The binder covers a patch formed by the target's N-terminal tail, a short loop, and the exposed face of a helix carrying a tyrosine and neighboring acidic residues. The target is a DNA-binding protein of prophage LambdaBa04, and the binder is a nanobody (VHH). All structures and binding outcomes here come from computation, not experiment.

Target sequence: MNDRLNPRQASRFAFLLKQKRKERKLSQEKLAAKLGYSRYLIAQWEKEESVPNIYNVEDICTYFAFPADIILGSRA

Starting nanobody: EVQLVESGGGLVQPGGSLTLSCAASGFTISTRIMAWYRQAPGKKRELVAGISIFGGKRYMDSVKGRFTISRDNAKNSVYLQMNSLRAEDTAVYYCAAVRPGGSPSFDDLAYWGQGTLVTVSS

Predicted starting complex, target first:
Amino acid sequence: MNDRLNPRQASRFAFLLKQKRKERKLSQEKLAAKLGYSRYLIAQWEKEESVPNIYNVEDICTYFAFPADIILGSRA
Amino acid sequence: EVQLVESGGGLVQPGGSLTLSCAASGFTISTRIMAWYRQAPGKKRELVAGISIFGGKRYMDSVKGRFTISRDNAKNSVYLQMNSLRAEDTAVYYCAAVRPGGSPSFDDLAYWGQGTLVTVSS
Repeated sequence: MNDRLNPRQASRFAFLLKQKRKERKLSQEKLAAKLGYSRYLIAQWEKEESVPNIYNVEDICTYFAFPADIILGSRA
Repeated sequence: EVQLVESGGGLVQPGGSLTLSCAASGFTISTRIMAWYRQAPGKKRELVAGISIFGGKRYMDSVKGRFTISRDNAKNSVYLQMNSLRAEDTAVYYCAAVRPGGSPSFDDLAYWGQGTLVTVSS
């Protein structure tokens, strides 16, 4: 099963991740620690140098309390 | 030492149910994506179900509606409830922990267990 975001979804993810992180005044390192990621991975996502998977998206959306549809688009 | 120990496998008739358990030691599952895989003799290992850090669940198509993955971080354990079992579900089932930030769909596994055999036959 393919759980990686397409380029448009990845771009929306990168933008919202950075926006929500900064709204909470979180460094990439502090956010990574809260979610069990490396700071390097958070940085790569925000720079669109790594493609996140759907599990990453759902956990980020849960942490920041916004719907995943904003990133994924409408899914049937 | 890191370990994942699966249990709950066995012989069951078609239509029956089993609950698989996976107990982790040497690390905490609370910050890991966890997954169940299975492998039948002579076949490729396939991802059966995955569960995100905060409980988002994904399943392979052939088990949707029949299997339920769950986690209990306080017990450091993951479960697979298997209902309406079919002969094609016969396999060794493996529990696995995904590398931080990785995907179970891309075989980014940090740790995996020895497996528990599930046999579905008359």

Residues are numbered sequentially along each chain, not by an antibody scheme. In the starting design, which serves as the first lead, binder I33, S52, R58 and P104 surround target Y55. CDR2 hydrogen-bonds to target D59, while CDR3 reaches target D3, R4 and N53. Every mutation below is in the binder.

Trial 1, S103M, ranks worse than the starting design. In CDR3, S103 hydrogen-bonds to target D3 and rests against target N53. Methionine is longer and has no hydroxyl to offer the aspartate, which may explain the loss, though the variant cannot be placed reliably on the target.

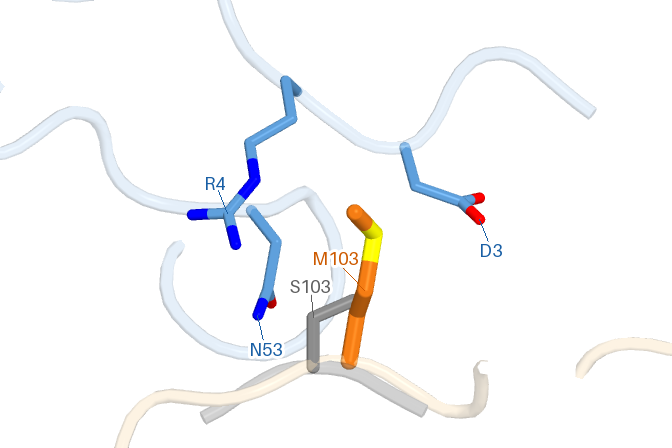
S103M near target D3, R4 and N53, with the old side chain gray, the new one orange and target residues blue. These views use one predicted model apiece and draw its polar contacts as dashes; the text follows the consensus of the predictions, so the two can differ.

Trial 2, F54N/G56N, makes predicted binding much stronger, and this variant becomes the current lead. In CDR2, F54 lies against target L35, D59 and T62, with a backbone hydrogen bond to D59. N54 keeps these contacts except that with T62, and adds hydrogen bonds to D59 and the L35 backbone. Binder G56 only grazes the target, whereas asparagine there packs against target E58 and hydrogen-bonds to D59 and T62. Elsewhere, binder I53 shifts its packing from target D59 to G36, and binder D108 gains a salt bridge to target R4. Amides plausibly suit this polar patch, but the trial cannot apportion credit between the mutations.

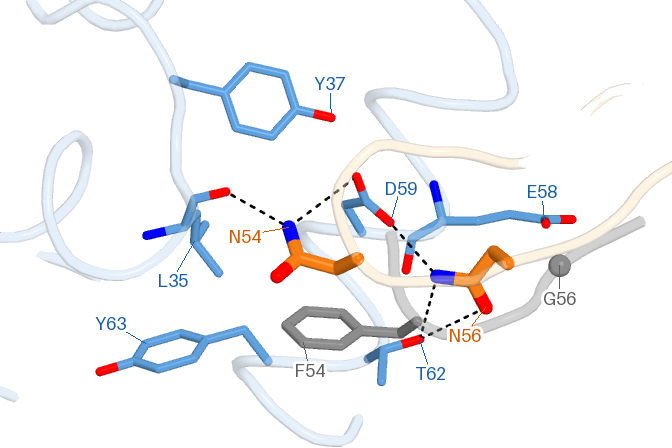
F54N/G56N with target L35, Y37, E58, D59, T62 and Y63.

With R58W in trial 3, predicted affinity falls sharply from that of the current lead. Binder R58, in CDR2, lies across target I54 and Y55 and forms a salt bridge with target E58. Tryptophan replaces a flexible, charged chain with a broad, rigid ring that may not fit there. No dependable model of the complex emerges.

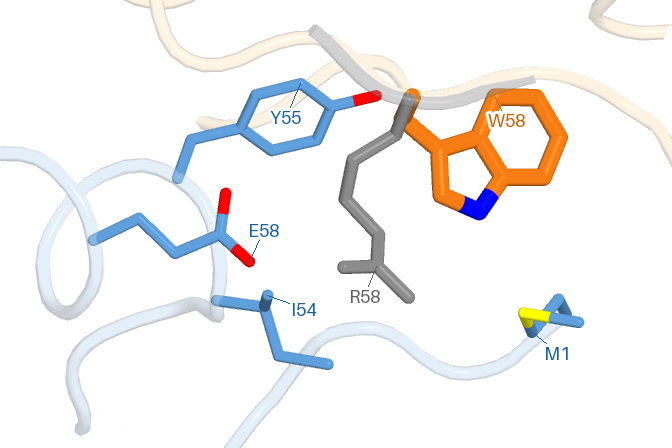
R58W overlaid on the earlier design's pose, beside target M1, I54, Y55 and E58.

Trial 4 tries R58T at the same site and ranks far worse, again with an uncertain binding mode. Threonine is uncharged and probably too short to span target I54 and Y55. Since both a large and a small replacement lose, arginine's combination of reach, flexibility and charge seems to matter.

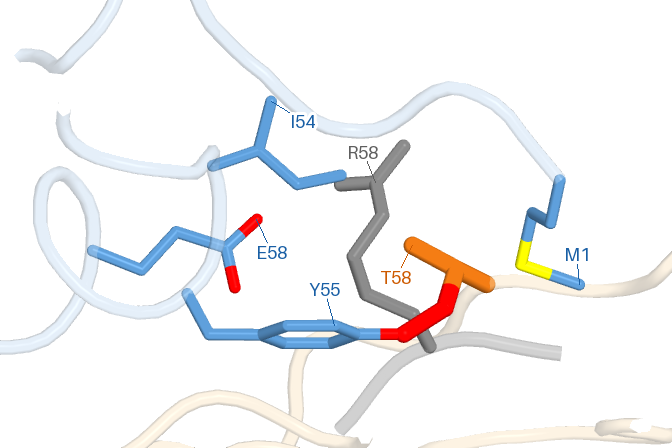
R58T beside target M1, I54, Y55 and E58.

In trial 5, G102R greatly weakens predicted binding. The backbone of G102, in CDR3, hydrogen-bonds to target N53. Glycine allows tight turns and close approaches, either of which an arginine could obstruct, but the variant's placement is too uncertain to confirm this.

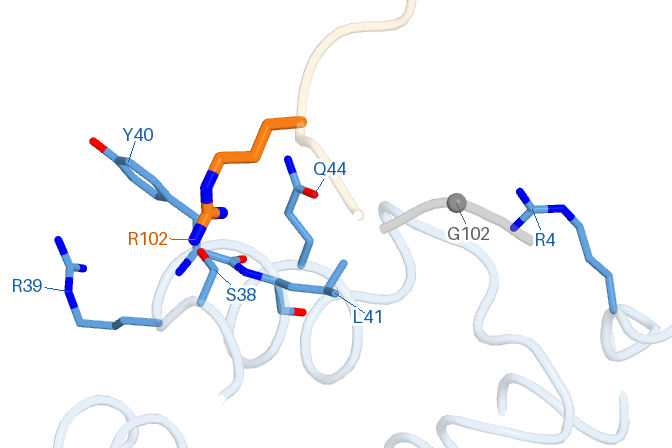
G102R overlaid on the earlier design's pose, near target R4, S38, R39, Y40, L41 and Q44.

Trial 6, N56A, raises predicted affinity and is carried forward. Alanine still packs against target E58 but gives up the asparagine's hydrogen bonds to target D59 and T62, and binder R58 loses its salt bridge to E58. These contacts do not explain the gain. One possibility is that the amide's bonds do not repay the cost of stripping away its water. The lead evidently does not need asparagine at this CDR2 position.

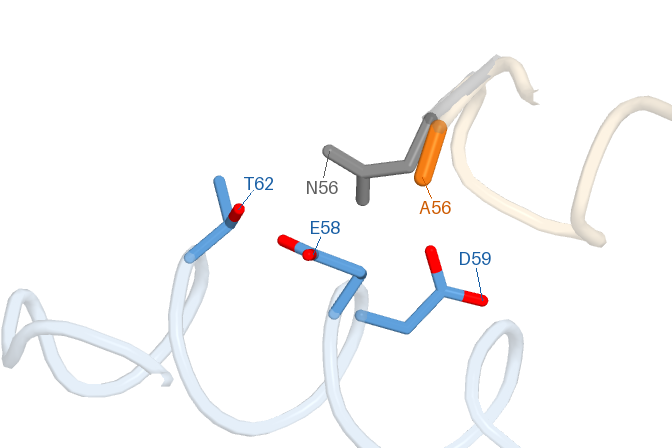
N56A with target E58, D59 and T62.

F106E, in trial 7, increases predicted affinity and joins F54N/G56A in the current lead. Although F106 in CDR3 touches target R4 in the starting design, by this stage it has no persistent contact. E106 both packs against R4 and forms a salt bridge with it. The likely benefit is that an idle hydrophobic ring gives way to a complementary charge.

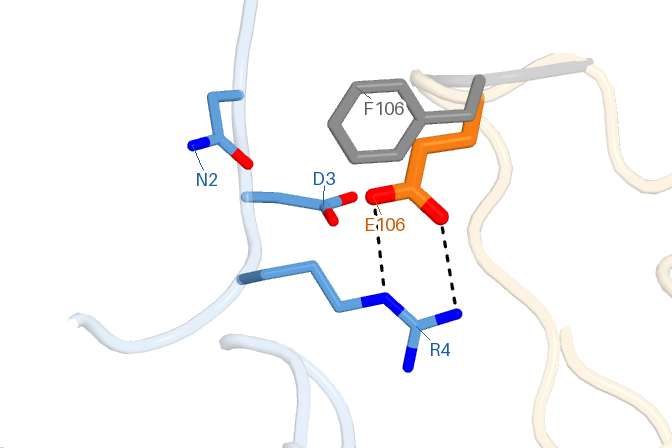
F106E beside target N2, D3 and R4.

Trial 8, G101M, ranks far worse than the current lead. G101 in CDR3 hydrogen-bonds through its backbone to target R4. Methionine could in principle make that bond too, so the trouble may lie in crowding or an altered loop shape. Its actual contacts remain unresolved.

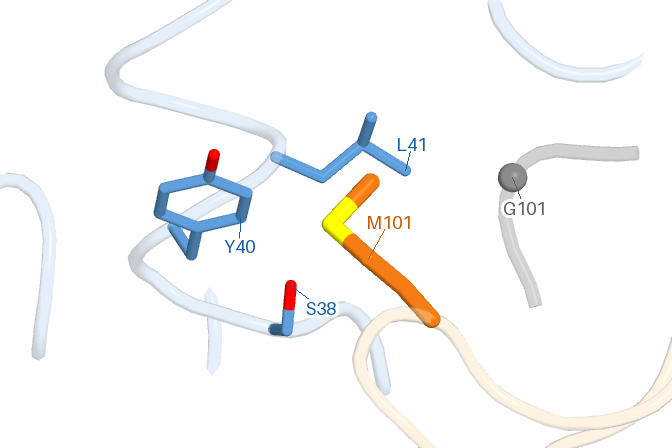
G101M overlaid on the earlier design's pose, near target S38, Y40 and L41.

In trial 9, S103V causes a large decrease in predicted affinity. Valine cannot reproduce the serine's hydrogen bond to target D3, and the variant has no well-defined bound position. Methionine and valine differ in shape but both lack the hydroxyl, suggesting that this site favors a small hydrogen-bond donor.

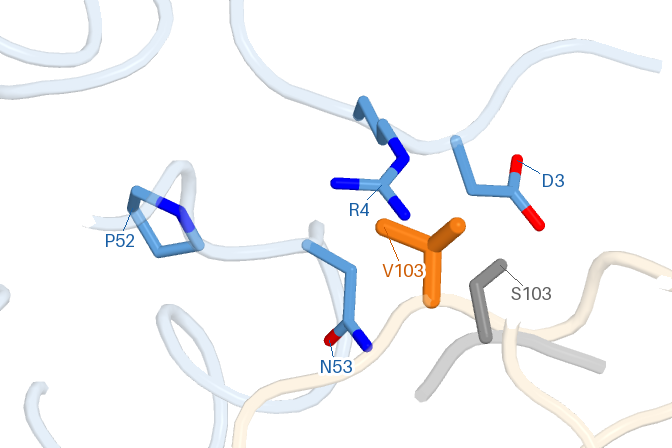
S103V with target D3, R4, P52 and N53.

Trial 10 introduces I33Y/G102W, and predicted binding is much weaker. In the lead, I33 in CDR1 packs against target Y55, and the G102 backbone bonds to target N53. Both mutations add aromatic bulk, and the resulting complex cannot be modelled with confidence. Either could be responsible, although the result agrees with G102R in suggesting little room at position 102.

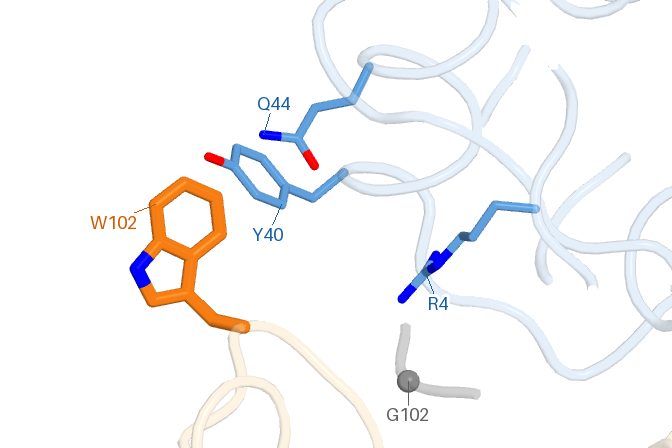
G102W overlaid on the earlier design's pose, near target R4, Y40 and Q44.

Trial 11, S105A, leaves predicted affinity essentially unchanged, and the lead keeps its serine. S105 in CDR3 hydrogen-bonds to target D3 and the backbone of target M1, while alanine simply packs against both residues. Packing may compensate, or bonds to the end of a chain may be worth little. Unlike at position 103, the hydroxyl looks dispensable.

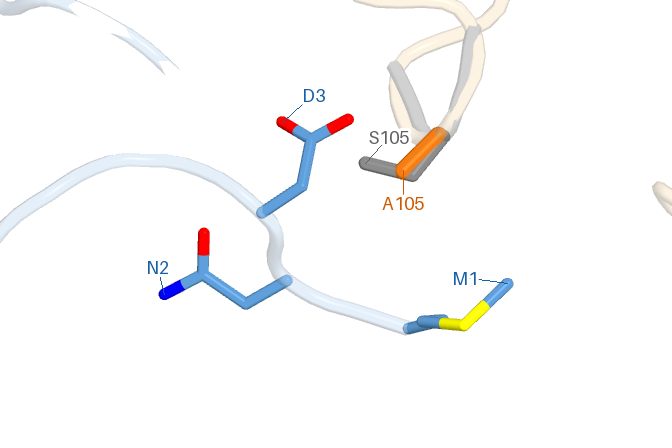
S105A beside target M1, N2 and D3.

With N54I in trial 12, predicted affinity decreases. The new isoleucine packs against target L35 and D59 and retains the backbone hydrogen bond to D59, but the amide's bonds to D59 and the L35 backbone are gone. Binder S105 also loses its bond to target M1. Hydrophobic contact appears to be an incomplete substitute for a polar bridge between these target residues.

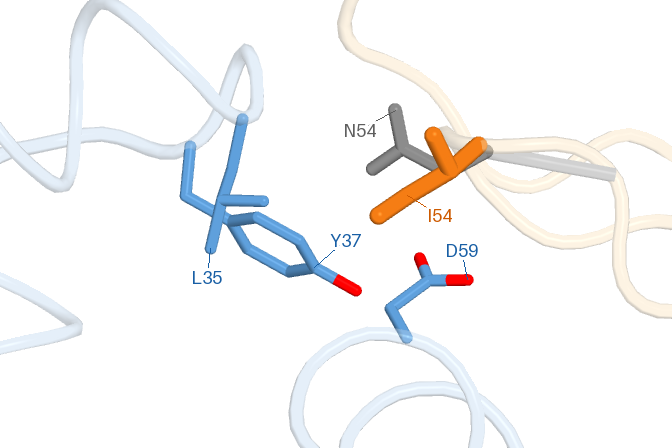
N54I with target L35, Y37 and D59.

Trial 13, I53P, ranks far worse. I53 in CDR2 rests on target G36 and Y37 and makes a backbone hydrogen bond to target D59. Proline preserves the packing but loses the bond, as expected of a residue with no backbone NH. Neighboring binder N54 also loses its side-chain bonds to target L35 and D59, so the disruption seems to spread along the loop.

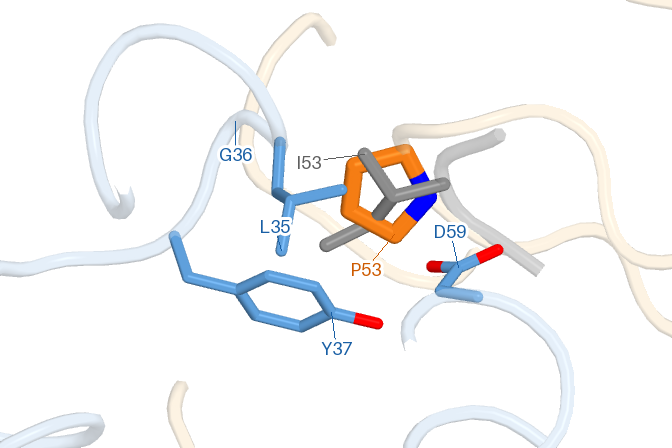
I53P beside target L35, G36, Y37 and D59.

In trial 14, G101R makes predicted affinity fall steeply. The glycine's backbone bonds to target R4, and arginine would bring both bulk and a like charge near that residue, though no trustworthy pose is obtained. Because neutral methionine also loses heavily here, the loss of glycine's compactness or flexibility is a better shared explanation than repulsion.

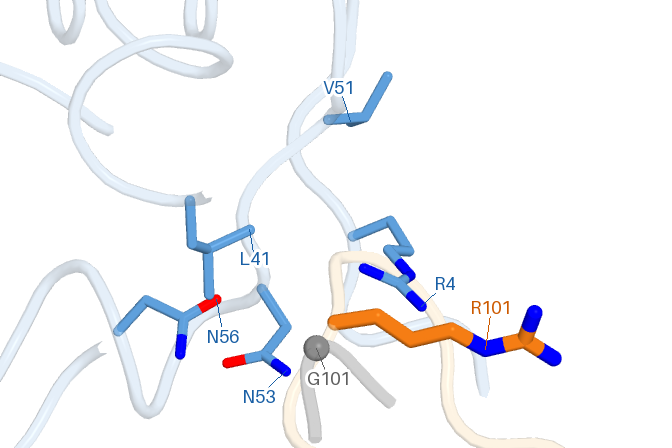
G101R overlaid on the earlier design's pose, near target R4, L41, V51, N53 and N56.

Trial 15, N54L/E106G, gives weaker predicted binding than the current lead. Like isoleucine, leucine packs against target L35 and D59 and keeps the backbone bond to D59 while forfeiting the amide's hydrogen bonds. G106 loses the glutamate's packing and salt bridge with target R4, and binder S105 again lets go of target M1. Both mutations plausibly contribute, but their effects are not separated here.

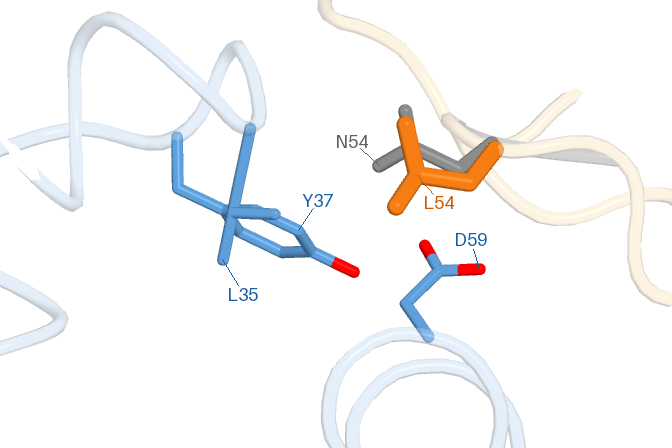
N54L with target L35, Y37 and D59.

I53G, in trial 16, sharply lowers predicted affinity. The isoleucine's packing on target G36 and Y37 disappears along with its backbone bond to target D59, leaving glycine with no lasting contact. Binder N54 loses its own backbone bond to D59 as well. Glycine still has an NH, so the isoleucine side chain probably helps hold the backbone where it can bond.

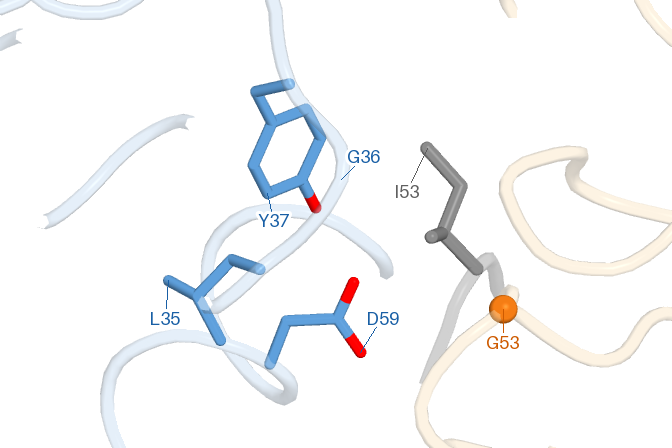
I53G beside target L35, G36, Y37 and D59.

Trial 17, G50I, ranks far worse than the current lead. G50 in CDR2 makes only glancing contact with target Y55, and the isoleucine variant settles into no reliable arrangement. The absence of a side chain may be what leaves room for the tyrosine, so a position with little contact is not necessarily free to change.

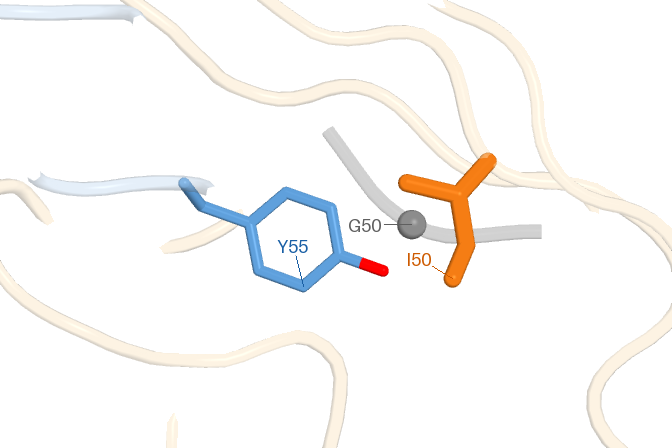
G50I next to target Y55.

The best design in the series is the lead from trial 7, which carries F54N/G56A/F106E relative to the start. It ranks far better than the starting nanobody, and its interface is predicted with confidence.

Final nanobody: EVQLVESGGGLVQPGGSLTLSCAASGFTISTRIMAWYRQAPGKKRELVAGISINGAKRYMDSVKGRFTISRDNAKNSVYLQMNSLRAEDTAVYYCAAVRPGGSPSEDDLAYWGQGTLVTVSS

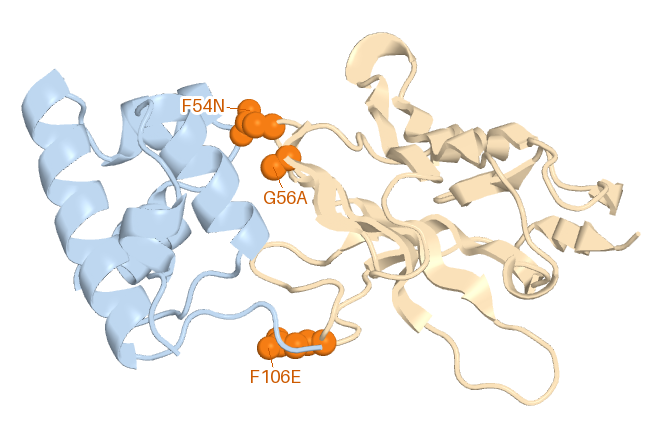
The final complex, with the target pale blue, the binder pale orange and the side chains of F54N/G56A/F106E as orange spheres.

Against this target, the predictions favor a binder that engages D59, Y55 and the N-terminal tail together. Target D59 is best met by hydrogen bonds from CDR2: the S52 hydroxyl, the backbone at positions 53 and 54, and an asparagine at 54 that also reaches the target L35 backbone. Binder position 53 appears to need both a packing side chain and a free NH, while alanine is preferred to asparagine at 56. Around target Y55, the favored design keeps binder I33, P104 and the long R58 side chain, with glycine at 50.

At the tail, the predictions favor acidic binder residues, E106 and D108, facing target R4, and serine at 103 facing target D3, while position 105 accepts serine or alanine. Glycines at binder positions 101 and 102 let the CDR3 backbone bond to target R4 and N53. The changes to avoid, on predicted binding, are bulky side chains at 50, 101 or 102, hydrophobic ones at 54 or 103, proline or glycine at 53, and tryptophan or threonine in place of binder R58.